The starting design was a 120-residue nanobody directed against protein GrpE from Chloroflexota. All structures and outcomes described here were computed, and none was measured in an experiment. Residues are numbered sequentially along each chain, without an antibody numbering scheme.

Target sequence: MKGTIHRGENGVSEQDTIRSDAAEAAAAAEETAESPAPEAANGASETVSREHFEAVQAQAQQYMQGWQRERAEFANFKRRVERERTETYQHASADVIKQLLPIIDDFERAMANIPEELNDNPWVSGVSMIGKKFERLLEHFSVTAIDPTGQPFNAEKHEAVIMDESDTVESGHVIETLQRGYIVGDRVIRPALVRVAR

Starting nanobody: QVQLQESGGGLVQPGGSLRLSCAASGSIDGIFLMGWYRQAPGKQREQVATINSFGKIKYADSVKGRFTISRDNAKNTVYLQMNSLKPEDTAVYYCNAIVLDPSGKTQESWGQGTQVTVSS

Computed backbone of the complex, before any changes:
């Protein structure tokens, strides 16, 4: 959601504006439905024809049915717009996360290549905690890794960059993951780069 | 754009050793995979050893325990130490790399090959 917008509420979403107009129209229609014509004048005829009364009543029922239809349509519109707003936030967040992925990749590679003589170094242990912070950041945005080593190749989530013969991995399966992919919900932020068995 | 330069091949007696080198040069933003393949006369090219950007190594079963792949990231160079060589190791050895170019595309590159001959 965009930040708070207090432009005399003129900057409210189109949805909110439409809802307010519909509610005001319904209220106004009910006010005008109380025609002054039925109020009797002193000493004058207070009658209206039955045909006139029934015509007004039928018109009022038509307005009610129309109002109920518009109310249902507005409720459906409101649900759709809220869903779209949530999806827009997720897409924008995913785009930002996608820009961070190369940095996360570089950090993972650096940590995977630490010389063995440094494995117990407290400074290295402290630096490795940055990786946990990246994991928490991804978790906060509901981003999960795609690391499909050993699994069947899936063109929707994986990108095959090399096809190799393999004695140990079944044809059409991933031999190894060369770069992790990432997904949020149904959206693949970045496919995994994989080596696939021929 | 990316060029692979192999060296270190030659003629050696059975039981001998050779060390192959492959240096990658050109416009490279990263290397996902480097390794060695070989092709003997009348046979298909086969994987010998690979090392990925995480340091994970894979060997063909026929060379396990005899060959060692290593790399120098500062020089973009991979090495293949070949010990206890057998006549069946005779082949042209090719360097292969999967790299990321500056435009963000992945590319596969091959070297020209270096001959290894194991014969008495």
């Amino acid at each position: 959601m965009k930040g708070t917008i207090h432009r005399g509420e003129n900057g409210v979403s189109e949805q909110d504006t439409i809802r307010s107009d519909a509610a005001e129209a319904a209220a106004a229609a009910e006010e005008t439905a109380e025609s002054p014509a039925p109020e009797a004048a002193n000493g004058a005829s207070e009658t209206v024809s039955r045909e006139h009364f029934e015509a007004v009543q039928a018109q009022a029922q038509q307005y009610m049915q129309g109002w109920q239809r518009e109310r249902a349509e507005f409720a459906n519109f409101k649900r759709r717009v809220e869903r779209e707003r949530t999806e827009t936030y997720q897409h924008a967040s995913a785009d930002v996360i996608k820009q961070l992925l190369p940095i996360i990749d570089d950090f993972e590679r650096a940590m995977a290549n630490i010389p063995e003589e440094l494995n117990d170094n407290p400074w290295v242990s402290g630096v490795s905690m940055i990786g946990k912070k990246f994991e928490r950041l991804l978790e906060h945005f509901s981003v999960t890794a795609i690391d499909p080593t050993g699994q069947p190749f899936n063109a929707e989530k994986h990108e095959a960059v090399i096809m190799d013969e393999s004695d140990t991995v079944e044809s059409g399966h991933v031999i190894e993951t060369l770069q992790r992919g990432y997904i949020v919900g149904d959206r693949v932020i970045r496919p995994a780069l994989v080596r696939v068995a021929r | 754009q990316v060029q692979l330069q192999e060296s270190g091949g030659g003629l050696v007696q059975p039981g001998g050793s050779l060390r192959l080198s492959c240096a990658a040069s050109g416009s490279i933003d990263g290397i996902f995979l480097m390794g060695w393949y070989r092709q003997a006369p009348g046979k298909q090219r086969e994987q010998v050893a690979t090392i990925n950007s995480f340091g994970k190594i894979k060997y063909a079963d026929s060379v396990k325990g005899r060959f060692t792949i290593s790399r120098d990231n500062a020089k973009n160079t991979v090495y293949l130490q070949m010990n206890s060589l057998k006549p069946e190791d005779t082949a042209v050895y090719y360097c292969n790399a999967i790299v990321l170019d500056p435009s963000g595309k992945t590319q596969e590159s091959w070297g020209q090959g270096t001959q290894v001959t194991v014969s008495s």

The nanobody sat across a helix and neighbouring strands of GrpE. At the helix, its CDR2 residues S53 and F54 lay against target R109, while framework R71 hydrogen-bonded to target N113. Over the strands, CDR1 residues F32 and L33 covered target L178, Q179, L193 and R195, and I98 of CDR3 rested on target V161 and I162. Binder Q47 and T50 hydrogen-bonded to target R195, binder N52 to target E176, and binder Y37 to target D164. Each design was made from the best one so far, the incumbent, and compared with it.

## Design 1: I57->T

Binder I57, in CDR2, had no consistent contact with GrpE. With I57->T, predicted binding was essentially unchanged, and the starting design remained the incumbent. The threonine made no lasting contact either, which probably explains the indifference.

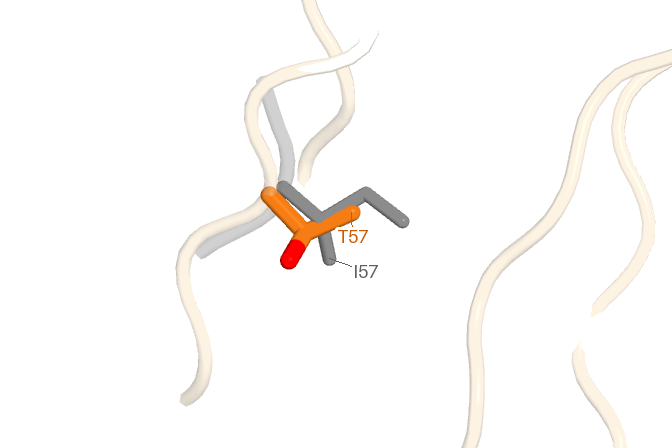
I57->T, with no target residue near enough to draw; close-ups show the old side chain in gray, the new one in orange and target residues in blue. Each close-up shows one of several predicted models, with close polar atoms joined by dashes; the text follows the consensus of the predictions, so the two can differ.

## Design 2: S53->E

Binder S53, in CDR2, lay against target R109 and hydrogen-bonded through its backbone to target N113. S53->E was predicted to diminish binding sharply and was dropped. The variant could not be placed on GrpE with confidence. Glutamate might seem a natural partner for arginine, but its longer side chain may not have fitted where the backbone approached the helix so closely.

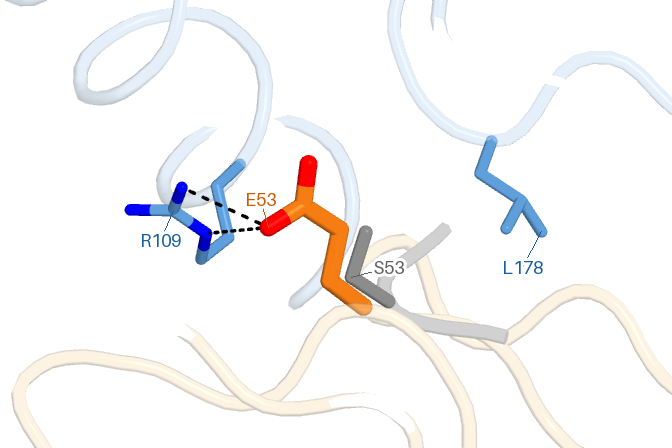
S53->E beside target R109 and L178.

## Design 3: K58->D

The CDR2 residue K58 rested against target I175 and E176. After K58->D the modelled interface improved, and this design became the incumbent. The aspartate formed a salt bridge with target R195, and that new charge pairing plausibly outweighed the lost packing.

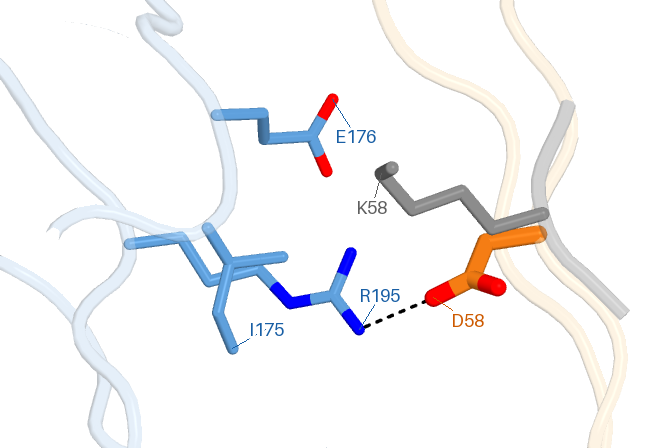
K58->D with target I175, E176 and R195.

## Design 4: T50->N and I98->V

In the incumbent, T50 of CDR2 hydrogen-bonded to target R195, and I98 of CDR3 leaned on target V161. Together, T50->N and I98->V left predicted binding about level, and neither was kept. N50 only grazed target D164 and R195, while V98 packed against V161 and I162. Both substitutions may have been mild, or a loss at one may have offset a gain at the other.

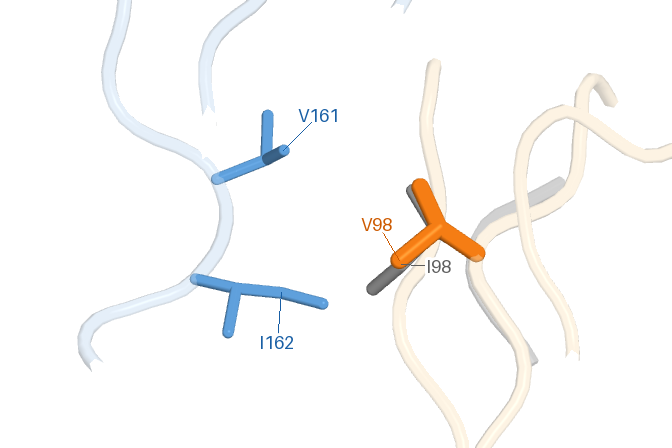
I98->V next to target V161 and I162.

## Design 5: S53->E

S53->E was next made in the D58 background, where the serine hydrogen-bonded to target R109 as well as keeping its packing and its backbone bond to N113. Predicted binding was again greatly reduced, so the serine stayed. No reliable pose emerged, suggesting that the difficulty was local and that the salt bridge at binder position 58 could not make up for it.

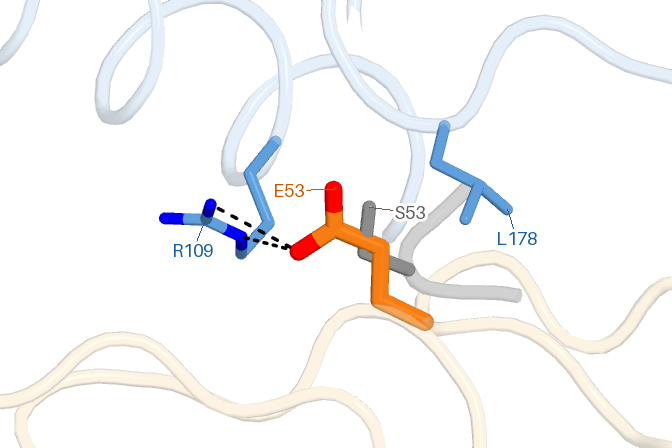
S53->E in design 5, with target R109 and L178.

## Design 6: N52->D

Binder N52, in CDR2, made a hydrogen bond to target E176. The N52->D design was expected to be a much weaker binder and was set aside. Its position on the target was uncertain. Aspartate has nearly the shape of asparagine, but it would replace a hydrogen-bond donor with a negative charge facing another carboxylate, a likely source of repulsion.

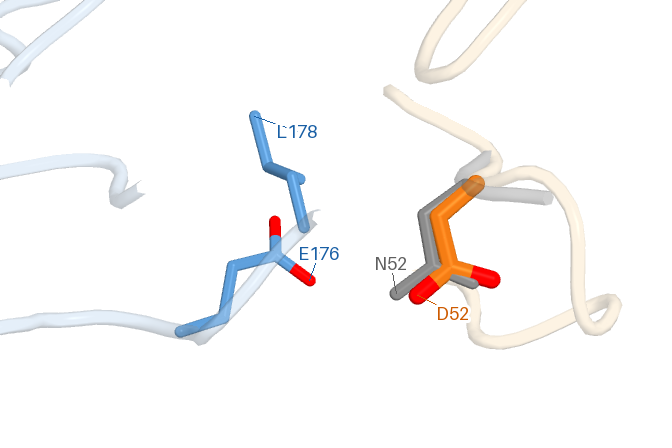
N52->D, laid onto the earlier design's pose, with target E176 and L178.

## Design 7: S53->Y

S53->Y put an aromatic ring in place of the serine that bonded to target R109 and N113. The modelled interface deteriorated severely, and the incumbent stood. This variant also lacked a dependable pose. Tyrosine and glutamate differ in chemistry but are both much larger than serine, which pointed to limited room.

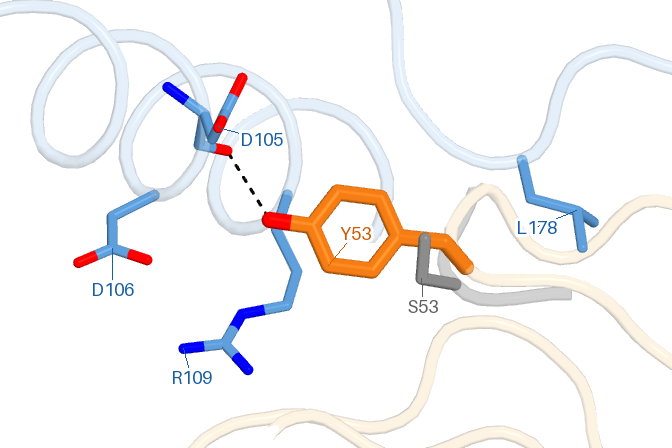
S53->Y among target D105, D106, R109 and L178.

## Design 8: E108->Y

The binder's own E108, in CDR3, only brushed target I162. E108->Y was predicted to diminish binding and was not retained. The tyrosine found no stable partner, and elsewhere the hydrogen bond from binder T50 to target R195 disappeared. A small shift in the binder's seating is possible, but the contacts gave no clear cause.

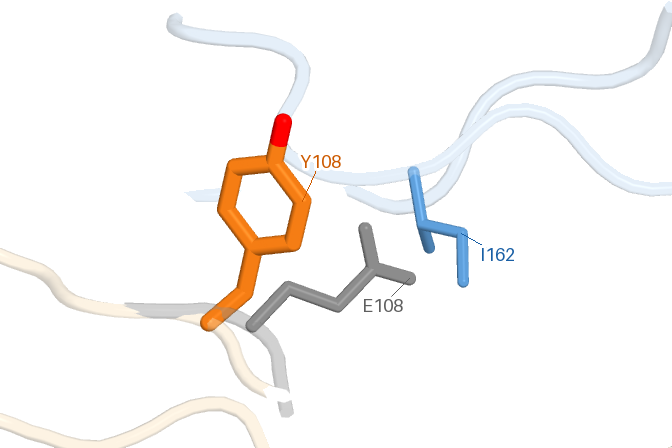
Binder E108->Y near target I162.

## Design 9: F54->Q

The ring of F54, in CDR2, lay on target E108, R109 and A112. With F54->Q, predicted binding was drastically reduced, and the phenylalanine was kept. No trustworthy pose was found. In this background the binder seemed to rely on the ring covering the alanine and the aliphatic stems of the charged residues, which a flexible amide would do less well.

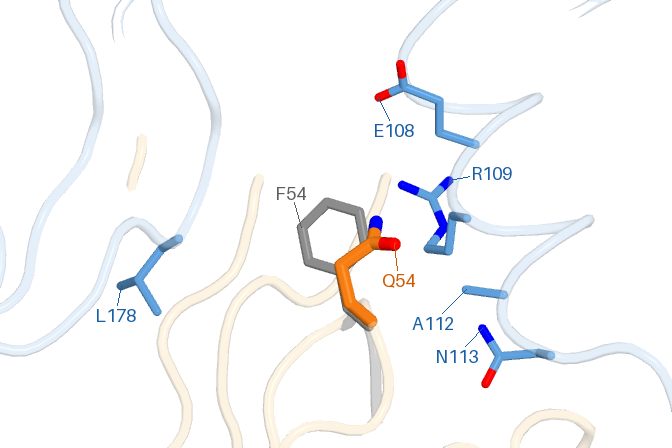
F54->Q against target E108, R109, A112, N113 and L178.

## Design 10: F54->D

F54->D replaced the same ring, on the same helical patch, with a short acid. The result was expected to be a far weaker binder, leaving the incumbent in place. Here too the placement was unresolved. Aspartate would offer little nonpolar surface and bring negative charge near target E108, costs that the nearby R109 apparently could not repay.

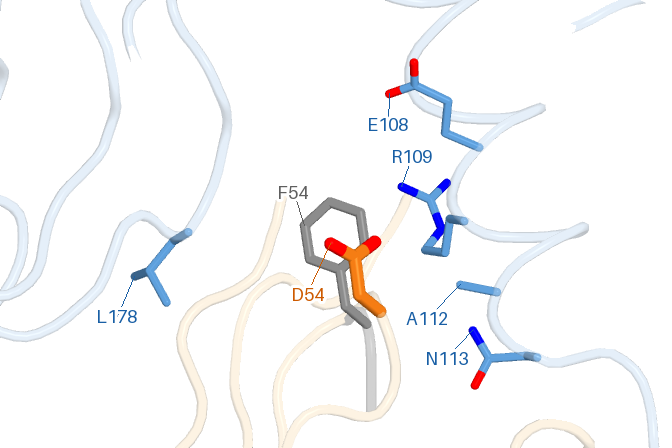
F54->D against target E108, R109, A112, N113 and L178.

## Design 11: F32->L

In CDR1, F32 packed against target R109, Q179 and L193. F32->L was predicted to boost binding substantially, and this design took over as incumbent. Yet the leucine made only light contact with target R109, L178 and L193, so added packing could not explain the gain. Perhaps the ring had been crowded, and a smaller side chain let the loop settle.

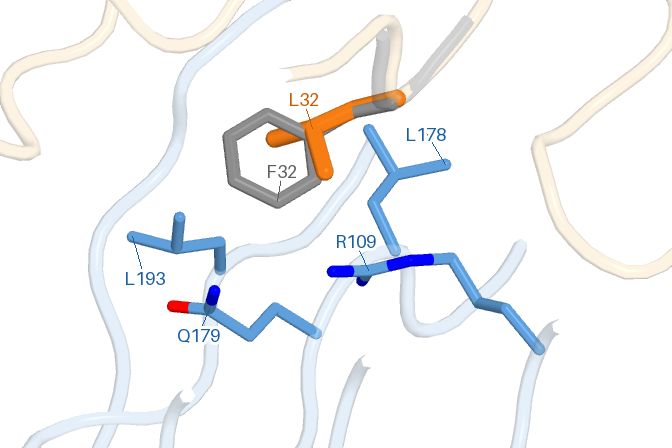
F32->L with target R109, L178, Q179 and L193.

## Design 12: L32->M

L32->M exchanged that leucine, lightly touching target R109, L178 and L193, for a longer, unbranched side chain. Predicted binding was reduced, and L32 stayed. The methionine packed against target L178, Q179 and L193, so more contact again brought no advantage. Both phenylalanine and methionine reached Q179, hinting that this site suited a more compact residue.

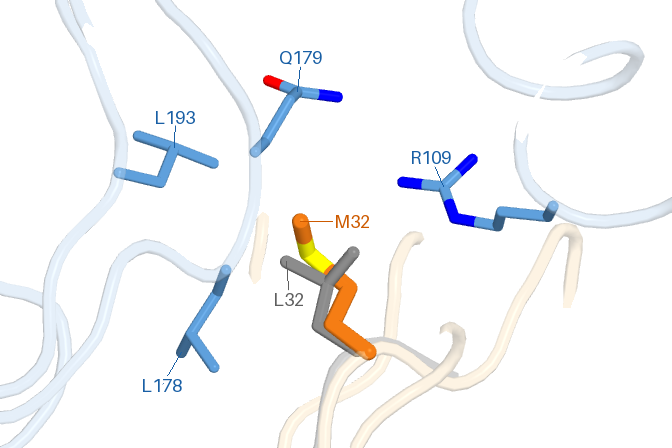
L32->M with target R109, L178, Q179 and L193.

## Design 13: G30->V and F54->Y

G30 in CDR1 had no persistent target contact, while F54 covered target E108, R109 and A112. The design combining G30->V and F54->Y was expected to be a stronger binder, and both substitutions were carried forward. V30 now packed on target R109, and Y54 kept the contacts of the phenylalanine. Packing against target R195 also passed from binder T50 to L33. The valine's new contact may have helped, as may the tyrosine's hydroxyl, but neither substitution was tested alone.

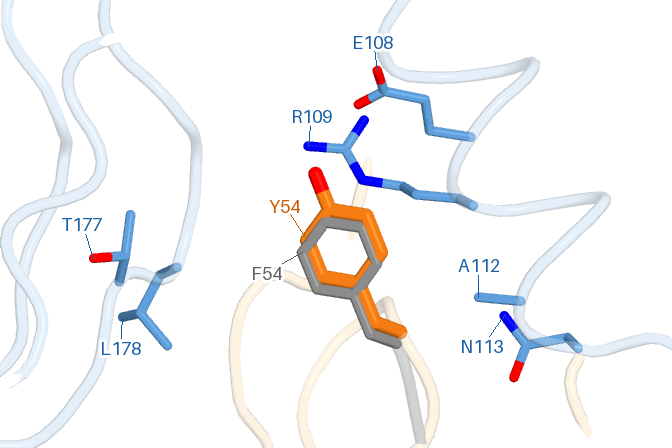
F54->Y with target E108, R109, A112, N113, T177 and L178.

## Design 14: L33->I and S53->T

L33 of CDR1 rested on target L178 and R195, and S53 held its bonds to target R109 and N113. Predicted binding was little changed by L33->I with S53->T, so the incumbent was retained. I33 kept L178 but lost R195, T53 reproduced the serine's interactions, and binder Y54 gained packing on L178. Position 53 thus appeared to accept an extra methyl group when the hydroxyl was preserved.

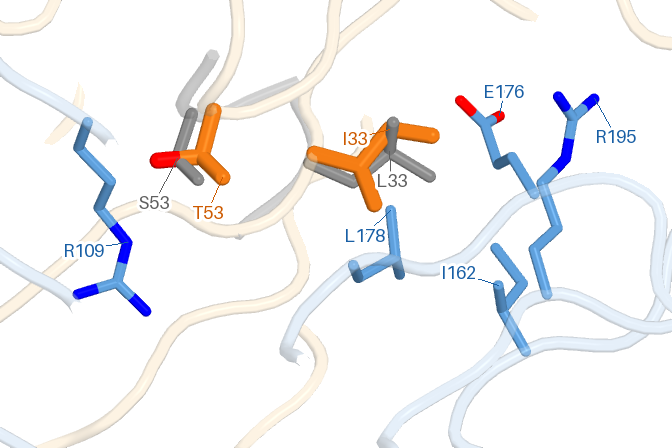
S53->T and L33->I with target R109, I162, E176, L178 and R195.

## Design 15: L33->D

L33->D introduced an acid where the leucine had packed on target L178 and R195. The modelled interface deteriorated, and the substitution was discarded. D33 did form a salt bridge with R195, but it sat near the like-charged target E176 and no longer packed on L178. Binder Y37 also lost its hold on target D164, and T50 its hydrogen bond to R195. The new ion pair was probably too little compensation.

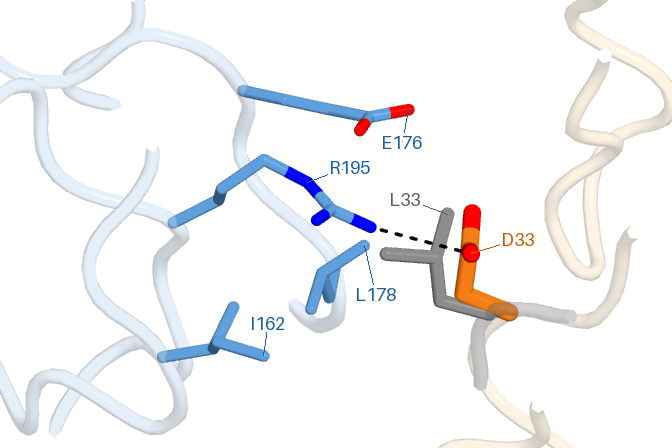
L33->D with target I162, E176, L178 and R195.

## Design 16: Y54->Q and D58->R

Binder Y54 lay on target E108, R109 and A112, and D58 was paired with target R195. Making Y54->Q and D58->R together left predicted binding roughly unchanged, and neither was adopted. Q54 packed only on A112. R58, though close to the like-charged R195, packed on target I175 and E176, hydrogen-bonded to the I175 backbone and formed a salt bridge with E176. Binder T50 regained packing on R195.

Glutamine at position 54 had been very costly in design 9, so the need for a ring seemed to depend on context. The arginine's contacts, or the V30 and L32 acquired since, may have compensated.

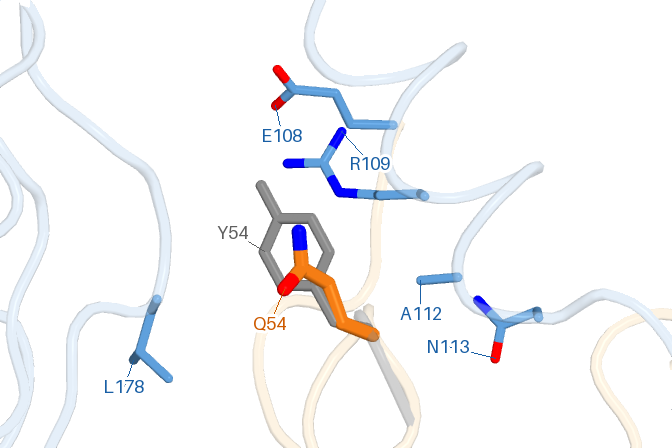
Y54->Q with target E108, R109, A112, N113 and L178.

## Design 17: Y54->P

Y54->P replaced the tyrosine on target E108, R109 and A112 with a residue that restricts the backbone. It was predicted to diminish binding, and the tyrosine stayed. Proline made only glancing contact with target A112 and N113. Lost coverage of the helix was a likely cause, perhaps along with strain in CDR2.

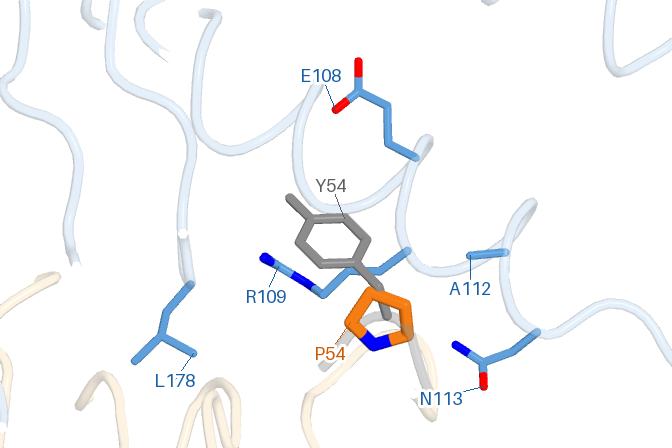
Y54->P with target E108, R109, A112, N113 and L178.

## The final design

Design 13 was the best overall, carrying G30->V, F32->L, F54->Y and K58->D. It was expected to be a much stronger binder than the starting nanobody, and its interface was modelled with confidence.

Final nanobody: QVQLQESGGGLVQPGGSLRLSCAASGSIDVILLMGWYRQAPGKQREQVATINSYGKIDYADSVKGRFTISRDNAKNTVYLQMNSLKPEDTAVYYCNAIVLDPSGKTQESWGQGTQVTVSS

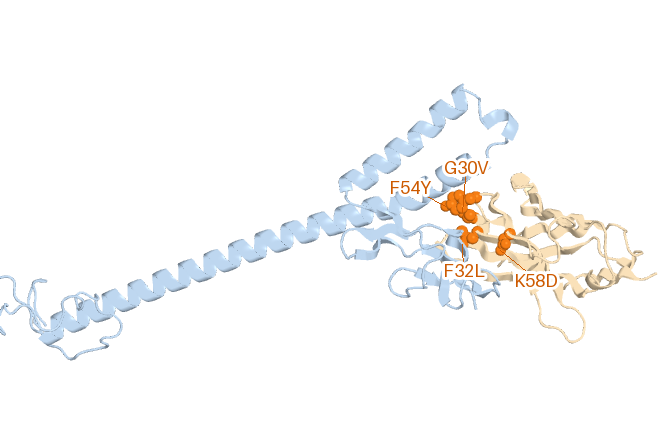
The final complex, with GrpE in pale blue, the nanobody in pale orange and side chains that differ from the start as orange spheres.

At the GrpE helix, the predictions favored a small hydroxyl residue at binder position 53, against target R109 and N113, and an aromatic ring at 54, over E108, R109 and A112. Valine at 30 added packing on R109, although its separate value was unknown.

Over the strands, they favored leucine at binder position 32 over phenylalanine or methionine, and an aliphatic residue at 33 on target L178. Position 52 suited a neutral hydrogen-bond donor facing target E176. At 58, aspartate paired with target R195 was preferred to lysine, while arginine paired with E176 remained a possible alternative. Binder Y37, Q47 and R71 supplied hydrogen bonds throughout to most of the picture's polar rim, at target D164, R195 and N113, but were never varied.

The predictions argued against large side chains at binder position 53, acids at 33, 52 or 54, proline at 54 and tyrosine at 108. Glutamine at 54 was tolerated only alongside other changes. On this surface, extra packing or a new salt bridge did not by itself ensure better predicted binding; the size of the side chain and the charges around it appeared to matter as well.